The target is a bacterial toxin 50 domain-containing protein.

Target sequence (possibly one domain of the protein): MDRKGGETVVGHALQKHAGRNPDIWGKVKGGPDQINQMALKHLQEILDAPGEFHRVKNPRGIEFLEKKLSDGRGVRLNLDGTFKGFIDQ

Starting antibody Fv, with heavy (H:) and light (L:) chains each numbered sequentially: VH: QVQLQESGGGLVNLGGSMTLSCVASGFFFQYSPMSWVRQTPEKTLELVAAIYPYNNDTYYPDTLKGRVTISRDNAKKTLYLQMSSLNFEDTALYYCARIRLSLESLSYWGQGTTVTVSS VL: DIELTQSPPSLPVSLGDQVSISCRSSQSLLDSDGELLLHWYLQKPGQSPKLVIYKGSNRASGVPDRFSGSGSGTDFTLKISRVAAEDLGLYFCSQSLQLPFTFGSGTKLEIK

A model of the two together, with the target as the first chain:
């Protein structure tokens, strides 16, 4: 669990990605609790959506699981299922 | 396939205590808000408790505060409900239910475990 | 707590009938984003409740299009255009605008 001024790891990731790609993620507003809730909603939606996770490898050879939706939202997980980050097109 | 399996119900004496369990599979349990809902013999549905994944924020109705506790074990994918000072009005079928944030509703319910309070 | 009043408490039908179930809320269920936070569940005999309609009018996954929900603020309706045997059971409305989530008293849809 990561807390940076009350933001979770997922909340922080959403704020970053929505800042760059608001057309994909929407604009985030509010304090840390609202941002965390919005981020959890996105994460849960991506996890529940139809489609498969795919193994991917970064340039250093570390493996992850990725799932991307047709709306441009996606998620990267560590192999143990923990959240690594959001991804977008 | 989402599955929720409750256990731990049964007969309990007035004033007693018990703990219910709910084992989950088929979804990312650690990122899912969860709840307990009970159904009385009259078929009335009541929220008993809810727990949210970050910071483990919990909610209890005012009438139950102080004698119920919801908790979760993400490694075991298990939700718990501890109840104490049980009275006859606690006799019910207790469901574990998943809160779907995109639907803002309780989208999946287990089969329930029955608690019967007797004297 | 938000009170939900369901009617009728019992609804005897023949298969193929069109039916409506009503739910009235003690206060508006419209949230700040314009979503109606009223949901409908079906509990078939011997089974747990299952989501049928969420946010006023959206069918849950796998729910046939003979189910429709409508409503405004405080008054909500679930309609079933051609009742099938698998539609029989106990229907509940529920709100998620505020904690605690609350439920209507139920409407039993049964063969007359």
């Amino acid at each position: 669990m990561d807390r940076k001024g009350g933001e979770t790891v997922v909340g922080h990731a959403l704020q970053k990605h929505a800042g760059r790609n608001p057309d994909i993620w929407g604009k985030v507003k509010g304090g840390p609790d609202q941002i965390n809730q919005m981020a959890l909603k996105h994460l849960q939606e991506i996890l529940d959506a139809p489609g498969e996770f795919h193994r991917v490898k970064n340039p250093r050879g570390i493996e992850f699981l990725e799932k991307k939706l047709s709306d441009g939202r996606g998620v990267r997980l560590n192999l143990d299922g923990t959240f690594k980050g959001f991804i977008d097109q | 396939q989402v599955q929720l399996q409750e256990s731990g119900g049964g007969l309990v004496n007035l004033g007693g205590s018990m703990t219910l369990s709910c084992v989950a599979s088929g979804f990312f349990f650690q990122y899912s808000p969860m709840s307990w809902v009970r159904q009385t013999p009259e078929k009335t549905l009541e929220l008993v408790a809810a727990i949210y994944p970050y910071n483990n924020d919990t909610y209890y109705p005012d009438t139950l505060k102080g004698r119920v506790t919801i908790s979760r074990d993400n490694a075991k994918k298990t939700l718990y409900l501890q109840m104490s000072s049980l009275n006859f009005e606690d006799t019910a079928l207790y469901y574990c239910a998943r809160i779907r944030l995109s639907l803002e509703s309780l989208s999946y319910w287990g089969q329930g475990t029955t608690v019967t309070v007797s004297s | 707590d938000i009170e939900l009043t369901q009617s009728p408490p019992s609804l005897p039908v023949s298969l193929g009938d069109q039916v409506s179930i009503s739910c009235r809320s003690s206060q508006s269920l419209l949230d700040s984003d314009g979503e109606l936070l009223l949901h409908w569940y079906l509990q078939k005999p011997g089974q747990s409740p299952k989501l049928v309609i969420y946010k006023g009018s959206n069918r849950a996954s796998g729910v046939p299009d003979r189910f429709s929900g409508s409503g405004s603020g405080t008054d909500f309706t679930l309609k079933i255009s051609r009742v099938a045997a698998e539609d029989l059971g106990l229907y509940f409305c529920s709100q998620s605008l505020q904690l605690p989530f609350t439920f209507g008293s139920g409407t039993k849809l049964e063969i007359k």

Every structure here is computed rather than measured, and every outcome reflects how a model rates the predicted interface.

How does a variant with H:Y31D, H:Y54N, H:I99S and H:S102Q, spanning the heavy-chain CDRs, compare with the start?

Prediction: It scores far below the start, which remains the running best. Originally, H:Tyr31 lies against Leu43 and Phe83 (unprefixed residues are the target's) and hydrogen-bonds to the Phe83 backbone. H:Tyr54 meets Thr8, Asn36 and Leu40, the H:Ile99 backbone bonds to Gln44, and H:Ser102 touches Glu45. The variant cannot be placed reliably. Trading aromatic rings for small polar groups may leave the target's nonpolar surface uncovered.

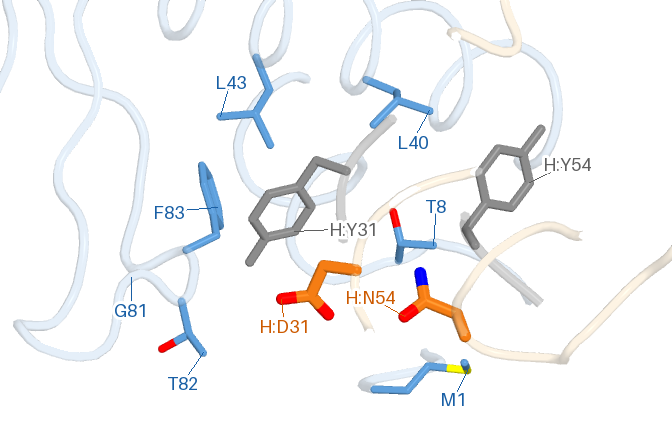
H:Y31D and H:Y54N, laid onto the earlier pose near Leu40, Leu43 and Phe83, with old side chains gray, new ones orange and target residues blue. Here and below, any dashes link polar atoms that lie close in one sampled model; the text follows the consensus of the predictions, so the two can differ.

What happens with H:Y31F in CDR-H1 and H:I99P in CDR-H3?

Prediction: Computed binding goes down sharply, and the pair is discarded. No dependable binding mode emerges. Phenylalanine keeps the ring but lacks tyrosine's hydrogen-bonding hydroxyl, while proline constrains the backbone that bonds to Gln44. Either change could be responsible.

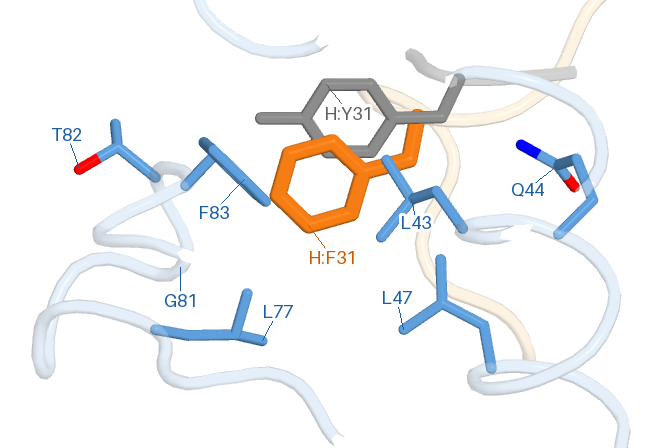
H:Y31F beside Leu43, Leu47 and Phe83.

What about combining H:F28T, H:Y31A, H:P33V and H:Y54W?

Prediction: This is expected to reduce affinity greatly, so the start stays. H:Phe28 normally nestles among Leu47, Phe53 and Leu77, and H:Pro33 grazes Leu40 and Gln44. The variant's position is uncertain. Shrinking both H:Phe28 and H:Tyr31 plausibly removes hydrophobic contact that a larger ring at H:54 cannot make up.

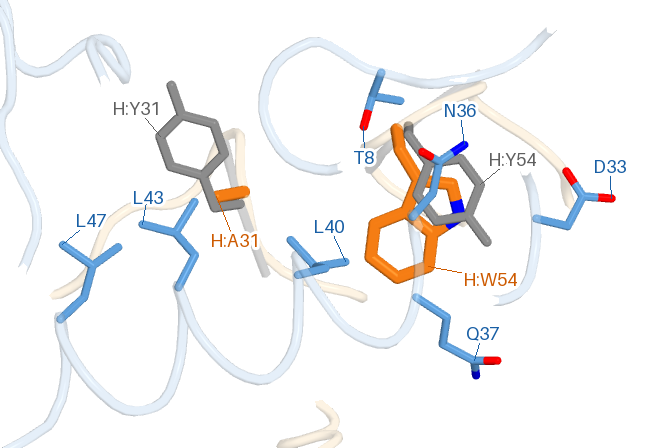
H:Y54W and H:Y31A, laid onto the earlier pose near Asn36, Leu40 and Leu43.

How does H:Y31W fare together with H:N55R in CDR-H2?

Prediction: The variant scores above the start and becomes the running best. H:Trp31 keeps Leu43 and Phe83 and adds Val10, Leu47 and Thr82, while its hydrogen bond goes to the backbone of Gly81 instead of Phe83. An indole offers a broad nonpolar face plus a donor, which suits a site where helix side chains meet exposed loop backbone. Neither asparagine nor arginine at H:55 makes a lasting contact. Tryptophan is thus the likelier cause, though it is not tested alone.

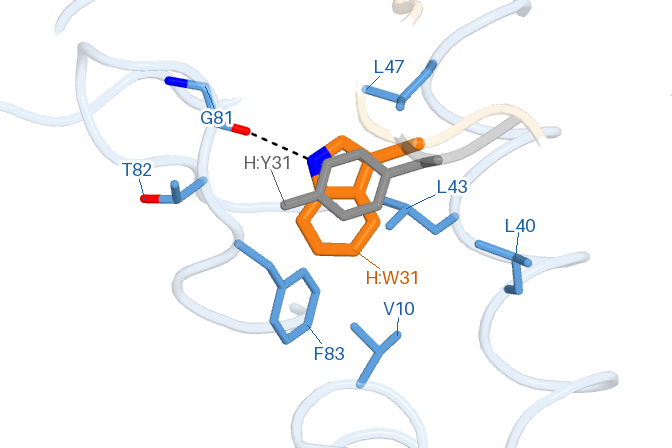
H:Y31W among Val10, Leu43, Leu47, Gly81 and Phe83.

What follows from the charged replacements H:Q30D and H:Y54R?

Prediction: Computed binding drops steeply, and neither is kept. In the running best, H:Gln30 rests on Thr82, and H:Tyr54 on Thr8 and Asn36. The model cannot settle on a placement for the variant. These partners are all uncharged, so the new charges may lose water without gaining a countercharge.

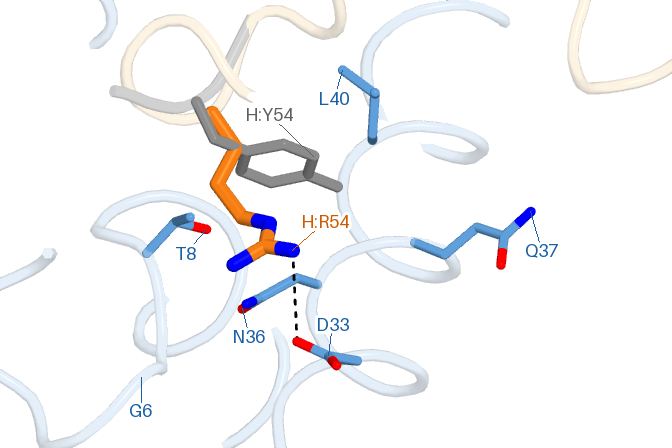
H:Y54R near Thr8, Asp33 and Asn36.

How do H:P53L, H:Y54Q, H:R98G and H:L101R perform together?

Prediction: They score far below the running best and are dropped. Beforehand, H:Pro53 touches Leu40, H:Tyr54 meets Thr8 and Asn36, and H:Arg98 forms a salt bridge with Asp48. H:Leu101 covers Leu40 and Lys41, its backbone bonding to Gln44. No trustworthy complex results. Glycine cannot make the salt bridge, and arginine at H:101 could be repelled by Lys41, but the effects cannot be separated.

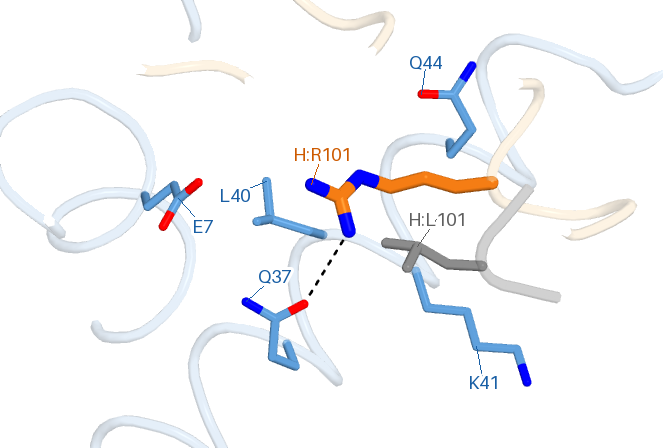
H:L101R near Leu40, Lys41 and Gln44.

What does H:Q30M in CDR-H1 do alone?

Prediction: It is expected to enhance affinity and is carried forward. Glutamine touches Thr82, whereas methionine lies along both Gly81 and Thr82. A contact between H:Pro33 and Leu40 is lost. As the only change, this replacement earns the credit, probably because a flexible, nonpolar chain fits this target loop closely and sheds water more easily than an amide.

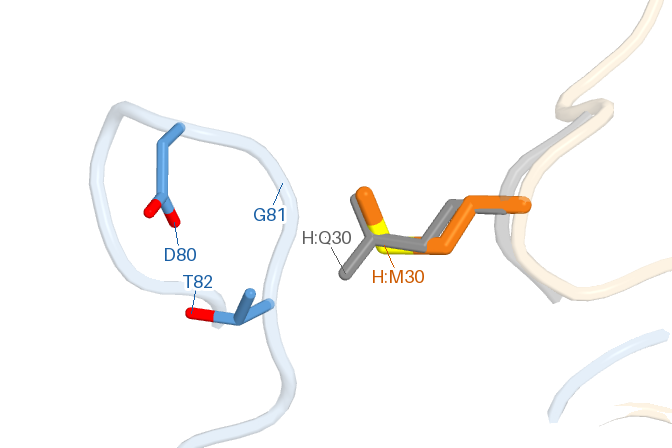
H:Q30M beside Asp80, Gly81 and Thr82.

Where does a variant with H:W31Q, H:Y54W, H:R55G and H:L101F land?

Prediction: It lands far below the running best in score and is set aside. Its docking is unreliable. Glutamine is unlikely to match the reach of H:Trp31 across Val10, Leu43, Leu47 and Phe83. Bulkier groups may also fit poorly where H:Tyr54 now meets Thr8 and Val10, and where H:Leu101 meets Leu40 and Lys41. H:Arg55 has only a faint contact with Arg3 to lose.

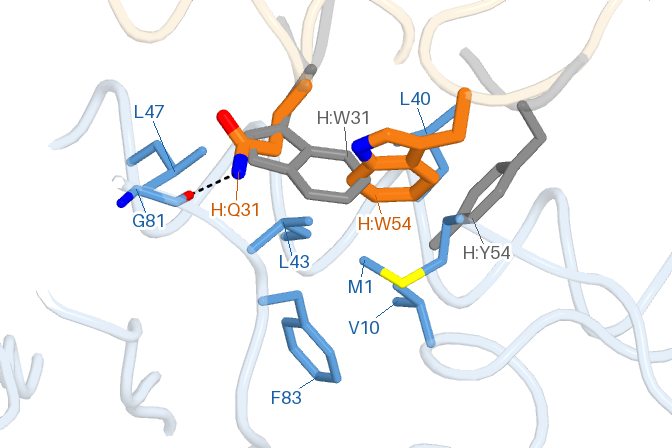
H:W31Q and H:Y54W near Val10, Leu40, Leu43 and Phe83.

What is the effect of H:P53W in CDR-H2 with H:R98H at the base of CDR-H3?

Prediction: A large reduction in affinity is expected, so the running best is unchanged. The model finds no convincing arrangement. Tryptophan may crowd the spot where compact H:Pro53 meets Leu40. Histidine, shorter than arginine and mostly neutral, is a poor salt-bridge partner for Asp48.

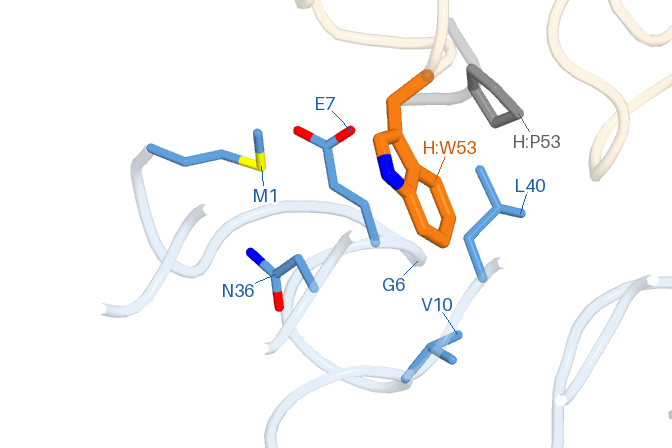
H:P53W near Val10, Asn36 and Leu40.

How does the set H:F28V, H:R98H, H:I99Q and, in CDR-L1, L:D33Q compare?

Prediction: Computed binding falls a long way, and the set is not adopted. H:Val28 retains Leu47 but loses Phe53. H:His98 only brushes Gln44, and both H:98 and the unchanged H:Arg100 lose their salt bridges to Asp48. L:Gln33 gives up the aspartate's salt bridge to Lys29, just skimming Lys29 and Met38. The backbone bond from H:99 to Gln44 survives. A new salt bridge between H:Glu104 and Lys41 apparently cannot offset the losses.

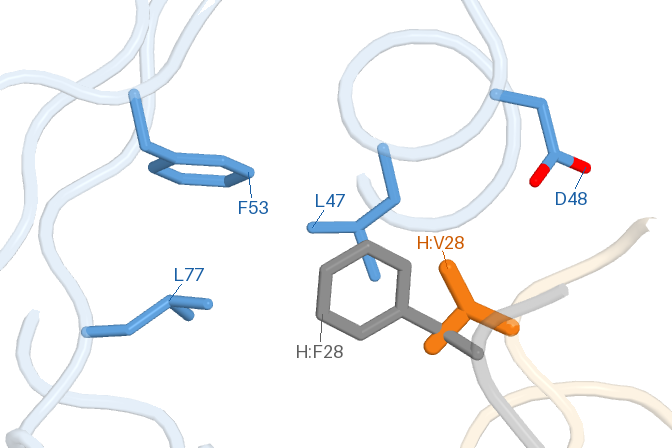
H:F28V near Leu47, Phe53 and Leu77.

What if valine enters CDR-H1 and CDR-H3, through H:M30V and H:L101V?

Prediction: The pair scores well below the running best, a large loss, and is left behind. Its orientation on the target is unresolved. Valine is nonpolar but short and branched near the backbone, so it may fail to reach Gly81 and Thr82 from H:30, or Leu40 and Lys41 from H:101.

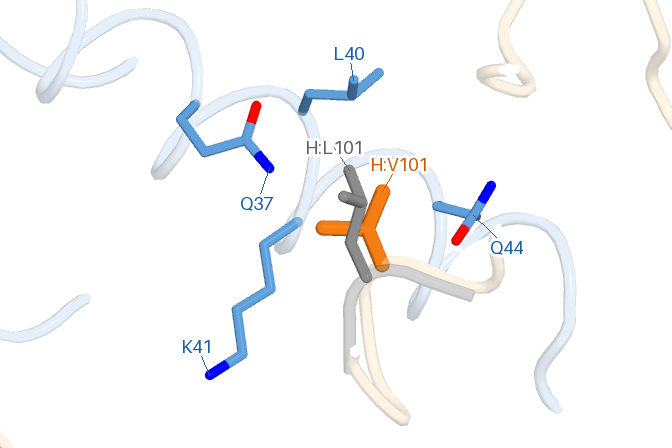
H:L101V beside Leu40, Lys41 and Gln44.

What results from H:Y52D and H:N56G in CDR-H2, plus H:I99M and H:R100I in CDR-H3?

Prediction: Computed binding goes up, and all four replacements pass into the new running best. H:52 and H:56 make no stable target contact before or after, and H:Met99 preserves the backbone bond to Gln44. H:Ile100 gives up arginine's salt bridge to Asp48, only grazing that residue and Gln44. Elsewhere, H:Trp31 gains Leu40 and H:Tyr54 loses Thr8. The contacts do not clearly explain the gain, but the H:100 salt bridge appears dispensable with H:Arg98 still paired to Asp48.

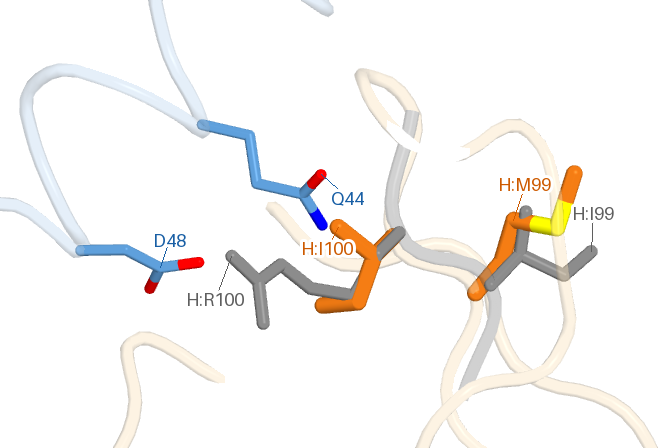
H:R100I and H:I99M near Gln44 and Asp48.

How much does the single replacement H:P33A in CDR-H1 matter?

Prediction: It is expected to reduce affinity, so proline stays. H:Pro33 makes a glancing contact with Gln44, and alanine makes no consistent one. So small a contact hardly explains the result. Proline's rigidity may help hold the loop that presents H:Trp31.

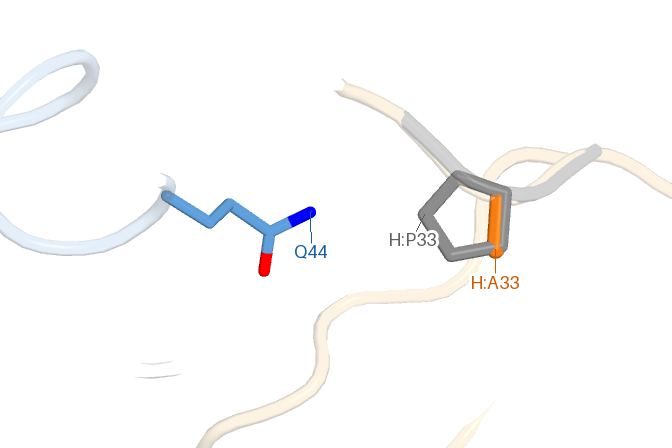
H:P33A near Gln44.

What comes of H:F28I, H:M30R, H:R98Y and H:S102D?

Prediction: The variant scores far below the running best and goes no further. It cannot be docked with any certainty. Isoleucine removes the ring that meets Leu47, Phe53 and Leu77, and arginine puts a charge where methionine lines Gly81 and Thr82. Tyrosine cannot form a salt bridge with Asp48, and aspartate at H:102 may repel Glu45. Any of these could contribute.

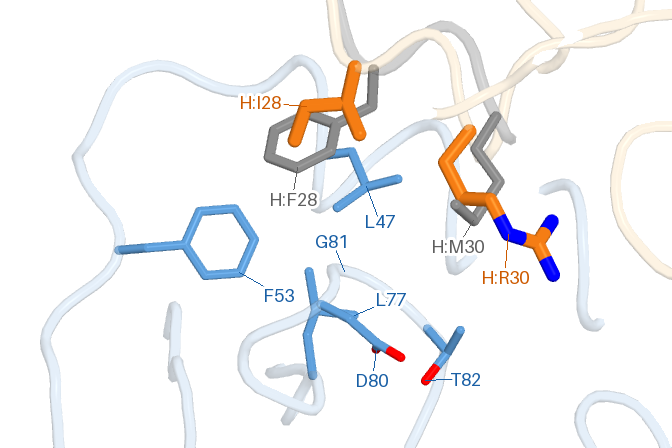
H:F28I and H:M30R near Leu47, Phe53, Leu77, Gly81 and Thr82.

How does the design respond to H:F28H, H:Y54H, H:R98L and H:I100L?

Prediction: Computed binding goes down heavily, and the running best holds. The antibody shifts on the target. H:His28 touches Leu47 and bonds to its backbone but loses Phe53 and Leu77. H:His54 trades tyrosine's contact with Met1 for Asn36 and Leu40, including a bond to the Asn36 backbone. H:Leu98 and H:Leu100 merely brush Gln44, the Asp48 salt bridge is gone, and H:Leu101 no longer lies against Gln44. The new hydrogen bonds seem a poor exchange for the lost packing and charge pairing.

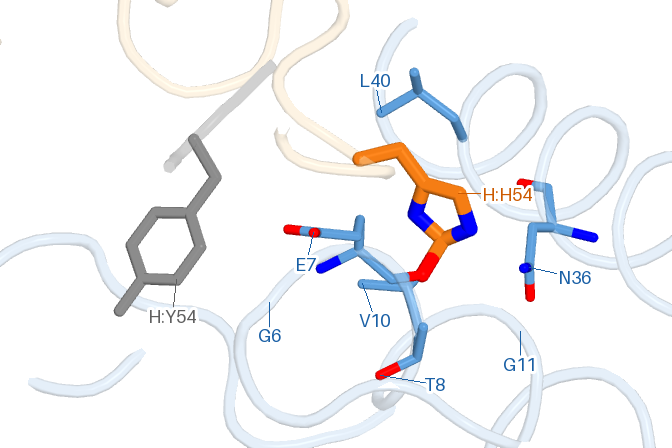
H:Y54H near Thr8, Asn36 and Leu40, with the old binder laid onto the new pose.

What does H:I100F in CDR-H3 do by itself?

Prediction: It scores below the running best, and isoleucine is retained. H:Ile100 lightly touches Gln44 and Asp48, while phenylalanine skims only Gln44. The contacts say little about why, though the ring adds bulk beside polar residues without finding new packing.

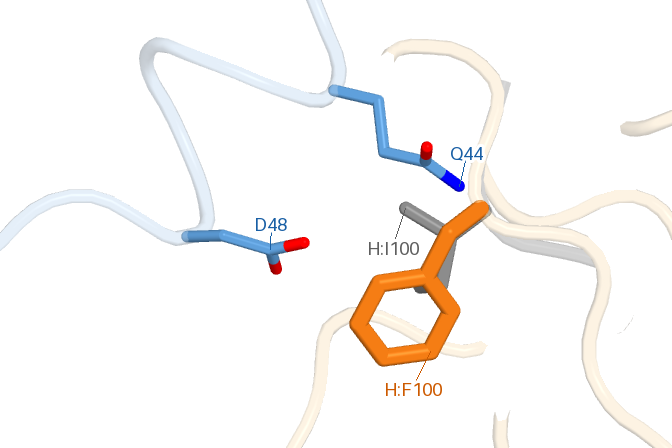
H:I100F near Gln44 and Asp48.

The overall best design carries H:Q30M, H:Y31W, H:Y52D, H:N55R, H:N56G, H:I99M and H:R100I. It scores far above the start, and its interface is predicted with confidence.

Its sequence is: VH: QVQLQESGGGLVNLGGSMTLSCVASGFFFMWSPMSWVRQTPEKTLELVAAIDPYRGDTYYPDTLKGRVTISRDNAKKTLYLQMSSLNFEDTALYYCARMILSLESLSYWGQGTTVTVSS VL: DIELTQSPPSLPVSLGDQVSISCRSSQSLLDSDGELLLHWYLQKPGQSPKLVIYKGSNRASGVPDRFSGSGSGTDFTLKISRVAAEDLGLYFCSQSLQLPFTFGSGTKLEIK

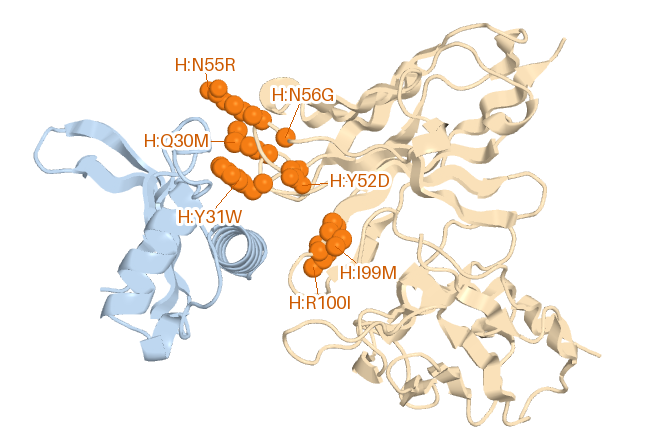
The whole final complex, with the target pale blue, the binder pale orange and side chains that differ from the start as orange spheres.

Against this target, the predictions favor large nonpolar side chains in CDR-H1. Phenylalanine at H:28 covers Leu47, Phe53 and Leu77. Methionine at H:30 follows Gly81 and Thr82. Tryptophan at H:31 spreads over the patch around Val10, Leu40, Leu43, Leu47 and Phe83 while bonding to the Gly81 backbone. Proline is preferred to alanine at H:33.

Along the helix from Leu40 to Asp48, the favored design uses compact H:Pro53 on Leu40, H:Leu101 on Leu40, Lys41 and Gln44, and neutral H:Ser102 beside Glu45. The backbones of H:99 and H:101 bond to Gln44, and H:Arg98 pairs with Asp48, while H:100 needs no charge. Beyond the helix, L:Asp33 pairs with Lys29 and H:Tyr54 touches Met1. H:Asp57 remains near the like-charged Asp2, a possible liability that is untested.

The predictions argue against a phenylalanine at H:100, and against shrinking the CDR-H1 anchors, putting charges on them, or replacing H:Pro53, H:Tyr54, H:Arg98 or H:Leu101. Apart from the result at H:100, these warnings come from combined replacements, so the cost of each alone is uncertain.